# Antibody Fv variants against the nickel incorporation protein HypA/HybF

An aspartate near the C-terminus of the target sat where the heavy and light chains of the starting antibody met, with an isoleucine from one lying against it and an arginine from the other pairing with its charge. The target was the hydrogenase nickel incorporation protein HypA/HybF from Bacillota, possibly a single domain of it.

Target sequence: MHDTHLIEKIYQSIVTLCKQNSIVKINEINIEVDEGSHIDGPHLLSHLKDRDSEMFGDWTVINVERKPYAKLTAVIKSIDGDGCE

Starting Fv: VH: EVQLLESGGGLVQPGGSLRLSCAASGFTFSGKSMSWVRQAPGKGLEWVSSIDQQDGSTYYADSVKGRFTISRDNSKNTLYLQMNSLRAEDTAVYYCARAVRIIPGWYITIDVWGQGTTVTVSS VL: QAVLTQPASLSASPGASASLTCTLRSGISVGDYYIYWYQQKPGSPPQYLLRYLADFSKQQGSGVPSRFSGSKDASANAGILLISGLQSEDEADYYCMISQNFRAVFGGGTKLTVL

Predicted structure:
């Protein structure tokens, strides 16, 4: 099974941060996840592109690092992104 | 390709004013932060000013604060630097620069530079 | 009291490696900053080479060869630009930069001579 719960939480957190900071296109994200997660950058990017193909694309780099967090925990460490037209 | 082209440099007396322009092309101008960086003859690079893509907030080096004003016109894809009360130490090549910001912390990545325009402040 | 300190010059032979340092002043830690590197040849504007935060977070500038790489020496509180396989066209001035809160600070620059 995919970590669909954690992926949805990651997506919602990214959307919230991007709205607060007027980001519409993401170039790079650094993310930390709990050690029990099987999420990696390429597979996460695939899921995010399915949700929003304008914000995420083949230009987007997602870096994922594992930390001793509680289950179903992710932290968005940084976002490099472009603003609106 | 991404291009930045500065204009408006010239010779000006101390206490005078000058307005620099930077025409941008090849990218979504409104989606990027922008900066001015200068280089005095034979010297290193000095950051002068930045303007944020989100709300147009402006930031200045202490050496120019109160005398210089950065602004942008997104409808013309143009960045400006209004320079007032010019001093001899403002003599430099002025580079227009594109920036990508990283949140949180608001780090800027200056990733594209123009060719520069020369400002000479002399009696 | 300079925020970033670079040696004024460095010489190295073609084919060798050059290690350019960018030392942060006391009171700030190299671990907290992206270290940016720029190359400038005489009569030309600077060009963005790369930024380095950590091995998991780094970016090469467009068209910049992989023989240019960034790293950090935490014990020296310094960013490092490594240029391997030096070529004569690598002779240039090299600037480091840090930024935060939309502000940027450049180092004084290092003139790299390739003999």

Every structure and effect reported here came from computational prediction, and none was measured. Binder residues carry the prefix H: or L: for the heavy or light chain, and residues without a prefix belong to the target. Numbering runs sequentially along each chain and follows no antibody scheme.

That aspartate, D80, shared a set of strands with the acidic E28 and D82. The site also took in helix residues L17 and N21, the adjoining loop at S22 and I23, and the tail from G83 to E85. Each candidate was made from, and compared with, the best design so far, called the template.

## 1. H:W106N

H:W106, in CDR-H3, only grazed the target helix at N21. With asparagine in its place, predicted binding was improved, and this candidate became the template.

H:N106 made no lasting contact with the target, but H:R101 gained a main-chain hydrogen bond to the backbone of G81. Removing a bulky, little-used ring may have let the loop settle closer to the target strand.

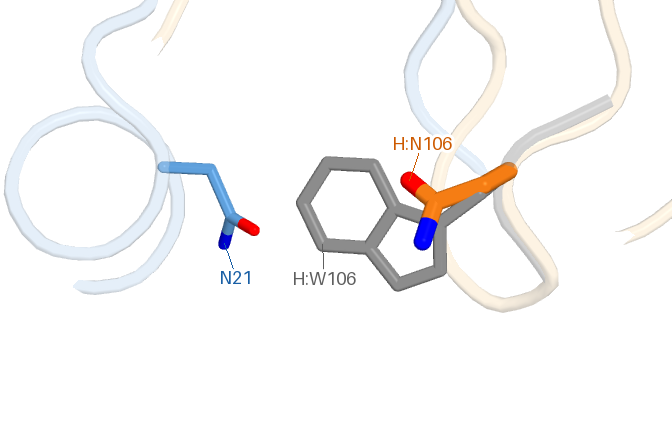
H:W106N beside target N21, with the old side chain in gray, the new one in orange and the target in blue. These views use one predicted model apiece and draw its polar contacts as dashes; only those that persist from model to model count as bonds in the text.

## 2. H:Q54N

H:Q54, in CDR-H2, hydrogen-bonded to the backbone of Q20 and rested against N21 and S22. Shortening it to asparagine left predicted binding essentially unchanged, and the template was retained.

The shorter amide bonded to the backbone of N21 instead and stayed against S22. One backbone partner had apparently been traded for another of similar value.

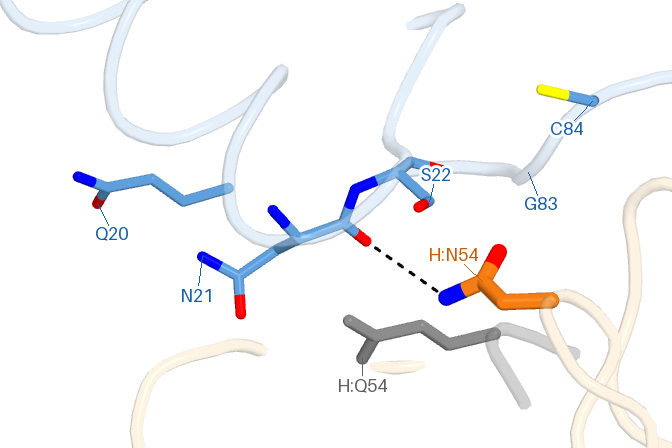
H:Q54N with target Q20, N21, S22, G83 and C84.

## 3. H:Q54H

The same glutamine, with its contacts from Q20 to S22, was changed to histidine. The mutation was predicted to be about neutral and was not carried forward.

Histidine engaged the target's tail, lying against C84 and hydrogen-bonding to its backbone. Position H:54 seemed tolerant of different polar side chains, perhaps because each could find a backbone group within reach.

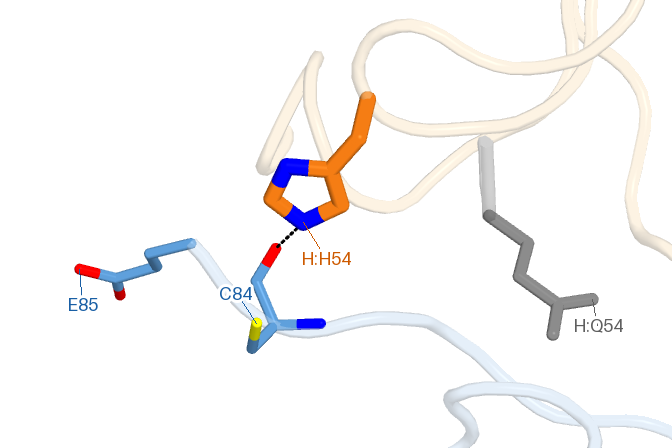
H:Q54H near target C84 and E85, with the old binder laid onto the new pose.

## 4. L:Y34A

L:Y34, in CDR-L1, made only glancing contact with N30 and S78 on the target strands. When it was cut back to alanine, predicted affinity fell sharply, so the template stayed.

No reliable binding geometry was obtained. The tyrosine's sparse contacts did not explain so large a loss. Its ring may have supported neighbouring binder loops, a common role for aromatic residues in antibodies.

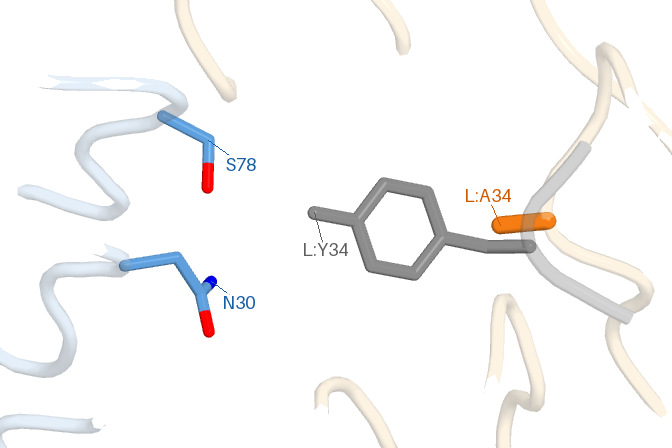
L:Y34A with target N30 and S78.

## 5. L:R51Y

The framework residue L:R51 formed salt bridges with E28 and D80. Replacing it with tyrosine reduced predicted binding, and the candidate was set aside.

Tyrosine merely brushed E28. The contact of H:Q54 with N21 and the hydrogen bond from L:S57 to N30 were also lost. A neutral ring was probably a poor substitute for a guanidinium group facing acidic side chains.

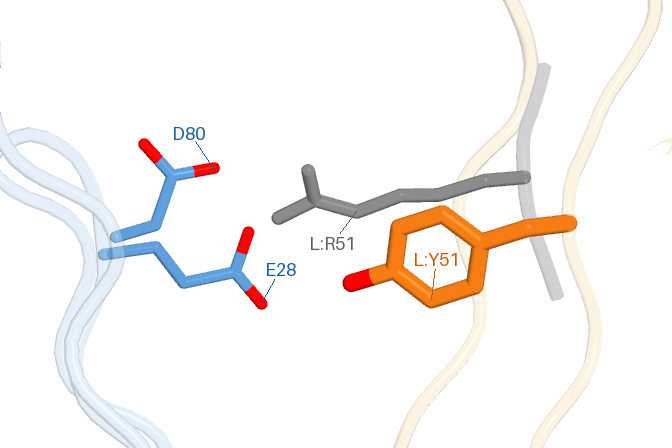
L:R51Y with target E28 and D80.

## 6. L:R51S

The arginine bridging E28 and D80 was next changed to serine. This was predicted to be strongly deleterious, and the template kept L:R51.

Serine had no persistent target contact, and the backbone bond between H:R101 and G81 disappeared. Lacking both charge and reach, it likely left the acidic pair without a partner on this side of the interface.

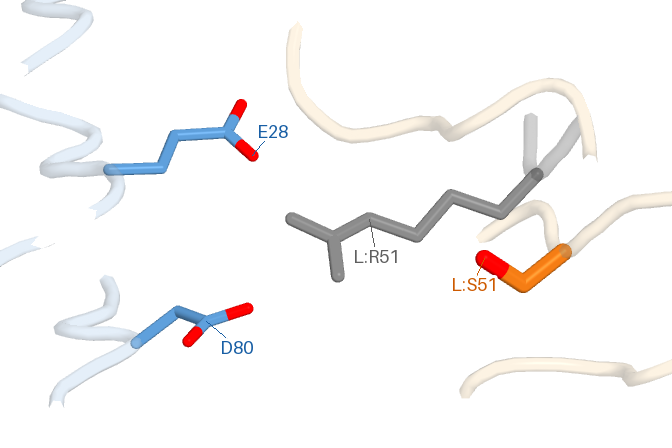
L:R51S with target E28 and D80.

## 7. L:S57M

L:S57, in CDR-L2, hydrogen-bonded to N30. With methionine there, predicted binding was about unchanged, and serine remained in the template.

Methionine lay along N30 and K77. The added packing may have offset the lost hydrogen bond, or neither interaction may have mattered much.

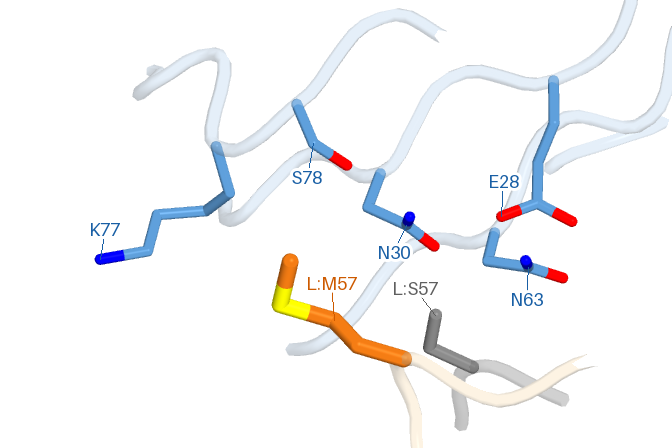
L:S57M among target E28, N30, N63, K77 and S78.

## 8. H:P104D

H:P104, in CDR-H3, lightly touched K77 and S78. Its mutation to aspartate was expected to hurt binding severely and was not adopted.

The complex could not be modelled with confidence, so there was no evidence of a salt bridge to the nearby K77. Proline restricts the backbone and may have held the loop in shape. An extra negative charge could also have been unwelcome on a largely acidic face.

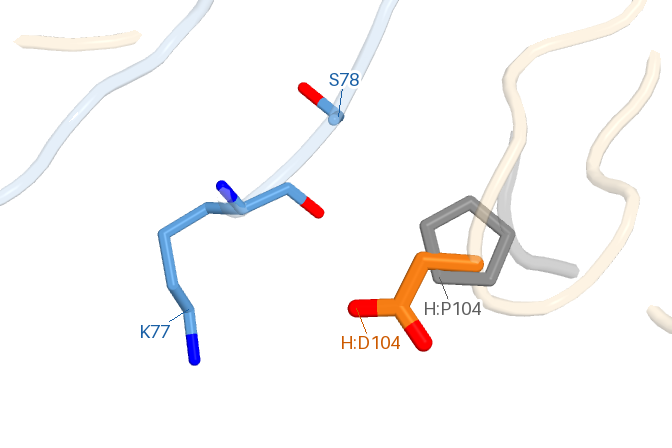
H:P104D with target K77 and S78.

## 9. L:R51K

Lysine replaced L:R51, the partner of E28 and D80. Predicted affinity decreased, and the template was left as it was.

Lysine still formed salt bridges with the same residues, so the contacts alone did not account for the loss. Arginine's broad, flat guanidinium may have spanned the carboxylates with better geometry than a single ammonium group could. Taken with the tyrosine and serine results, this suggested a need for arginine's shape as well as its charge.

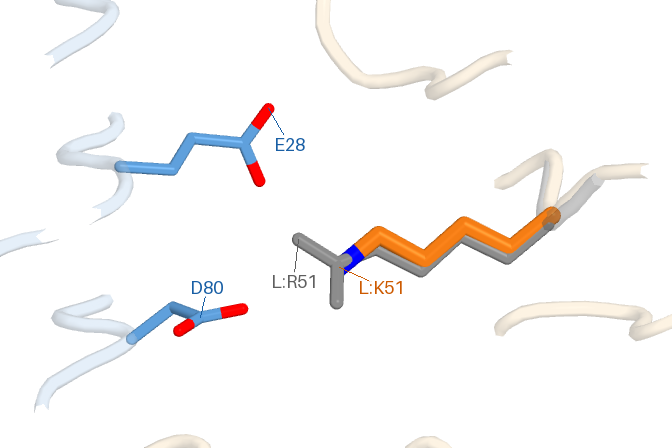
L:R51K with target E28 and D80.

## 10. H:Q54N and H:I102S

H:Q54, which contacted Q20, N21 and S22, became asparagine, while H:I102, which lay against D80 from CDR-H3, became serine. Predicted affinity rose, and both mutations entered the template.

H:S102 hydrogen-bonded to D80, and H:N54 kept only the contact with S22. In addition, H:V100 came to rest against D80 and L:Q59 gained a hydrogen bond to E28. Because H:Q54N alone had been neutral in candidate 2, the difference pointed to H:I102S, at least alongside H:N54. A small hydroxyl plausibly suited the carboxylate better than a hydrocarbon that covered it without offering a hydrogen bond.

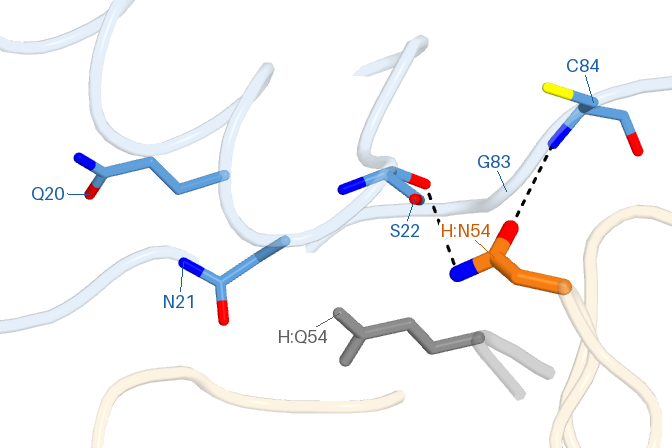
H:Q54N, one of the paired mutations, with target Q20, N21, S22, G83 and C84.

## 11. H:R101N

H:R101, in CDR-H3, lay against N21 and hydrogen-bonded to its backbone, while its own main chain paired with G81. Changing it to asparagine greatly reduced predicted binding, and the arginine was kept.

The main-chain bond to G81 survived, but the N21 contacts were gone. Asparagine was probably too short to reach the helix while its backbone stayed on the strand.

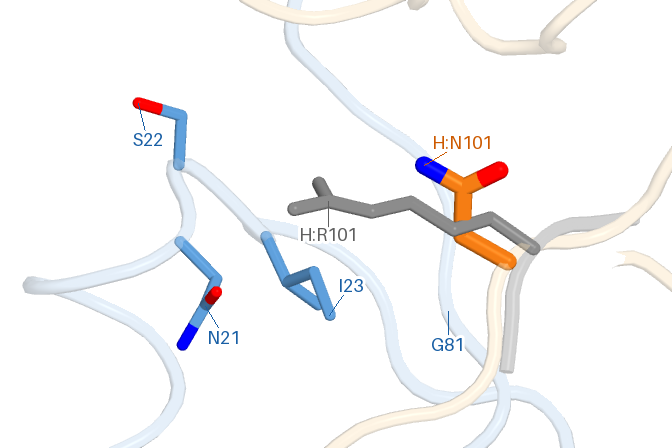
H:R101N with target N21, S22, I23 and G81.

## 12. H:Q53F

H:Q53, in CDR-H2, skimmed G81, D82 and G83. Phenylalanine at this position was predicted to be beneficial, and the candidate became the new template.

The ring settled against S22, I23, D82 and G83. It appeared to fill a space between the loop after the helix and the end of the C-terminal strand, where an isoleucine and a glycine backbone offered suitable surfaces for a flat, nonpolar group.

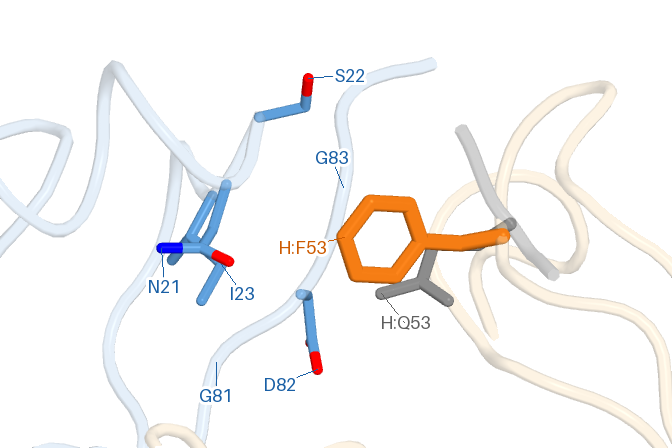
H:Q53F among target N21, S22, I23, G81, D82 and G83.

## 13. H:K32E and L:Y34N

H:K32, in CDR-H1, lay against D82 and formed a salt bridge with it. It was changed to glutamate, and L:Y34, at the fringe of N30 and S78, was changed to asparagine. Predicted affinity fell steeply, and neither mutation was kept.

The antibody had no dependable placement on the target. Glutamate could have repelled D82, and losing the tyrosine had already been costly in candidate 4, but their shares in this result could not be separated.

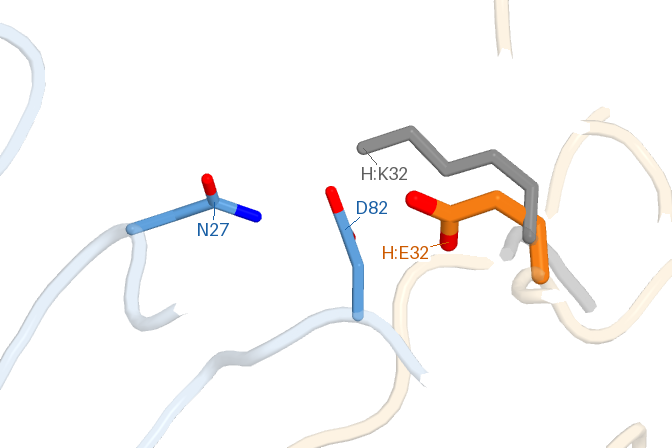
H:K32E, one of the paired mutations, with target N27 and D82.

## 14. H:K32S

Here the lysine paired with D82 was mutated alone, to serine. Predicted binding was much reduced, and the template stood.

Serine made only marginal contact with D82. H:N54 gained a hydrogen bond to S22, but H:F53 lost I23, H:V100 lost D80, and H:R101 lost a hydrogen bond to N21. The salt bridge therefore seemed to help seat the surrounding heavy-chain loops as well as to complement the acidic charge.

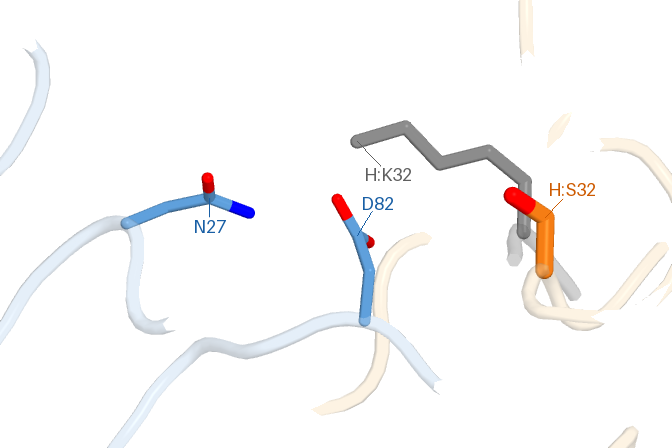
H:K32S with target N27 and D82.

## 15. H:I103H

H:I103, in CDR-H3, nestled among L17, N21, I23 and I79, and its main chain hydrogen-bonded to that of I79. Histidine in its place was predicted to be highly deleterious and was not carried forward.

The bound arrangement was too uncertain to assign contacts. A polar, planar imidazole was likely a poor match for the mostly aliphatic patch between helix and strand.

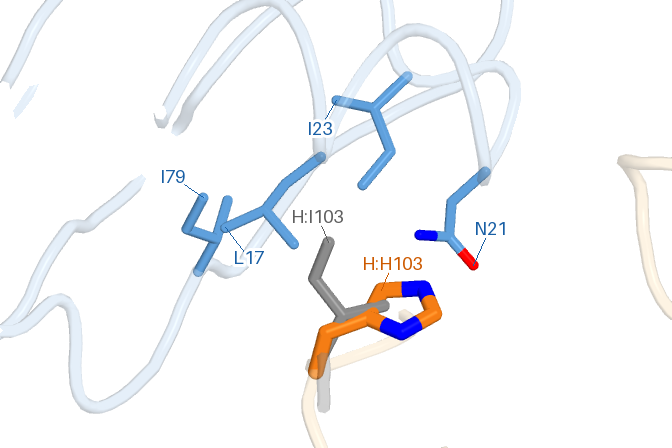
H:I103H with target L17, N21, I23 and I79.

## 16. H:F53E and L:R51N

Glutamate replaced H:F53, which lay against S22, I23, D82 and G83, and asparagine replaced L:R51, which bridged E28 and D80. A large decrease in predicted affinity followed, so the template was retained.

No trustworthy complex emerged. The pair put an acid where the ring had met D82 and removed a positive partner from the other carboxylates. Either change could have contributed, and neither was tested alone.

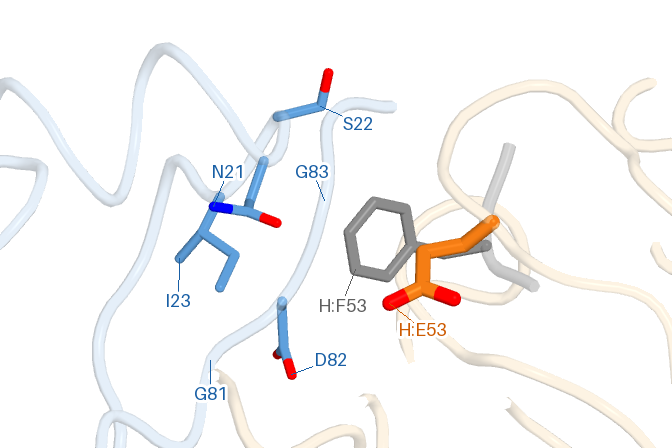
H:F53E, one of the paired mutations, with target N21, S22, I23, G81, D82 and G83.

## 17. L:Y34D

L:Y34, in light contact with N30 and S78, was changed to aspartate. The mutation was expected to hurt binding greatly, and tyrosine stayed in the template.

Aspartate held no stable target contact. L:R51 lost its salt bridge to D80, L:Q59 its hydrogen bond to E28, and H:F53 its contact with I23, although H:N54 gained packing and a hydrogen bond at S22. These scattered changes, together with the alanine result, were consistent with a supporting role for the ring. Negative charge near the acidic strands may have added to the cost.

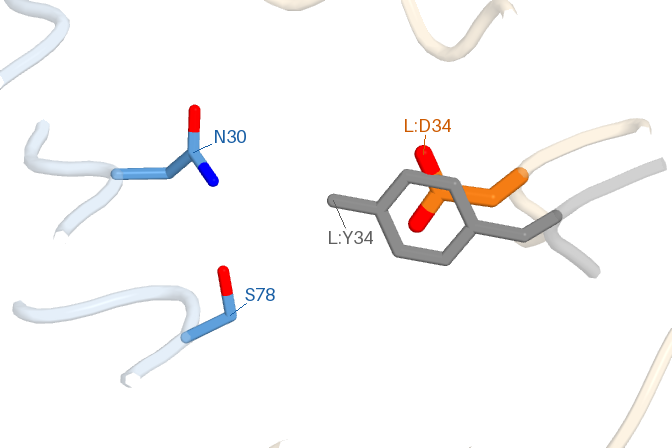
L:Y34D with target N30 and S78.

## The resulting design

The best design overall was candidate 12, carrying H:Q53F, H:Q54N, H:I102S and H:W106N. Its predicted binding was greatly improved over the starting Fv, and its interface was modelled with confidence.

Final Fv: VH: EVQLLESGGGLVQPGGSLRLSCAASGFTFSGKSMSWVRQAPGKGLEWVSSIDFNDGSTYYADSVKGRFTISRDNSKNTLYLQMNSLRAEDTAVYYCARAVRSIPGNYITIDVWGQGTTVTVSS VL: QAVLTQPASLSASPGASASLTCTLRSGISVGDYYIYWYQQKPGSPPQYLLRYLADFSKQQGSGVPSRFSGSKDASANAGILLISGLQSEDEADYYCMISQNFRAVFGGGTKLTVL

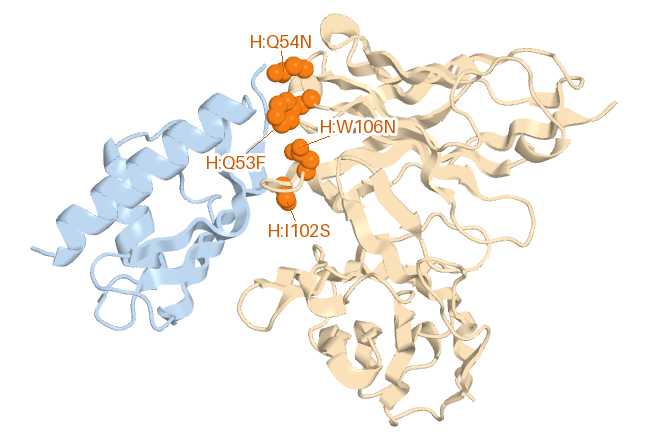
The final complex, with the target in pale blue, the binder in pale orange and the side chains that differ from the start as orange spheres.

## What the target wanted from a binder

The predictions favored positive charges and hydrogen-bond donors facing the acidic strands: arginine at L:51 for E28 and D80, lysine at H:32 for D82, and a small hydroxyl at H:102 for D80. Beside these, they favored nonpolar packing, with isoleucine at H:103 against L17, I23 and I79, and phenylalanine at H:53 between I23 and G83. The long arginine at H:101 reached N21, while main-chain bonds from H:I103, H:R101 and H:G31 followed the target backbone at I79, G81 and G83.

They also favored keeping L:Y34 and H:P104 despite their slight direct contact, and asparagine over tryptophan at H:106. H:54 and L:57 tolerated the substitutions tried. The changes to avoid were shortening or neutralizing the basic residues, even exchanging arginine for lysine at L:51, placing a polar ring in the aliphatic patch, and removing the tyrosine at L:34. Every candidate that introduced an acidic side chain had much lower predicted affinity, although each also gave up a residue that may have mattered in its own right.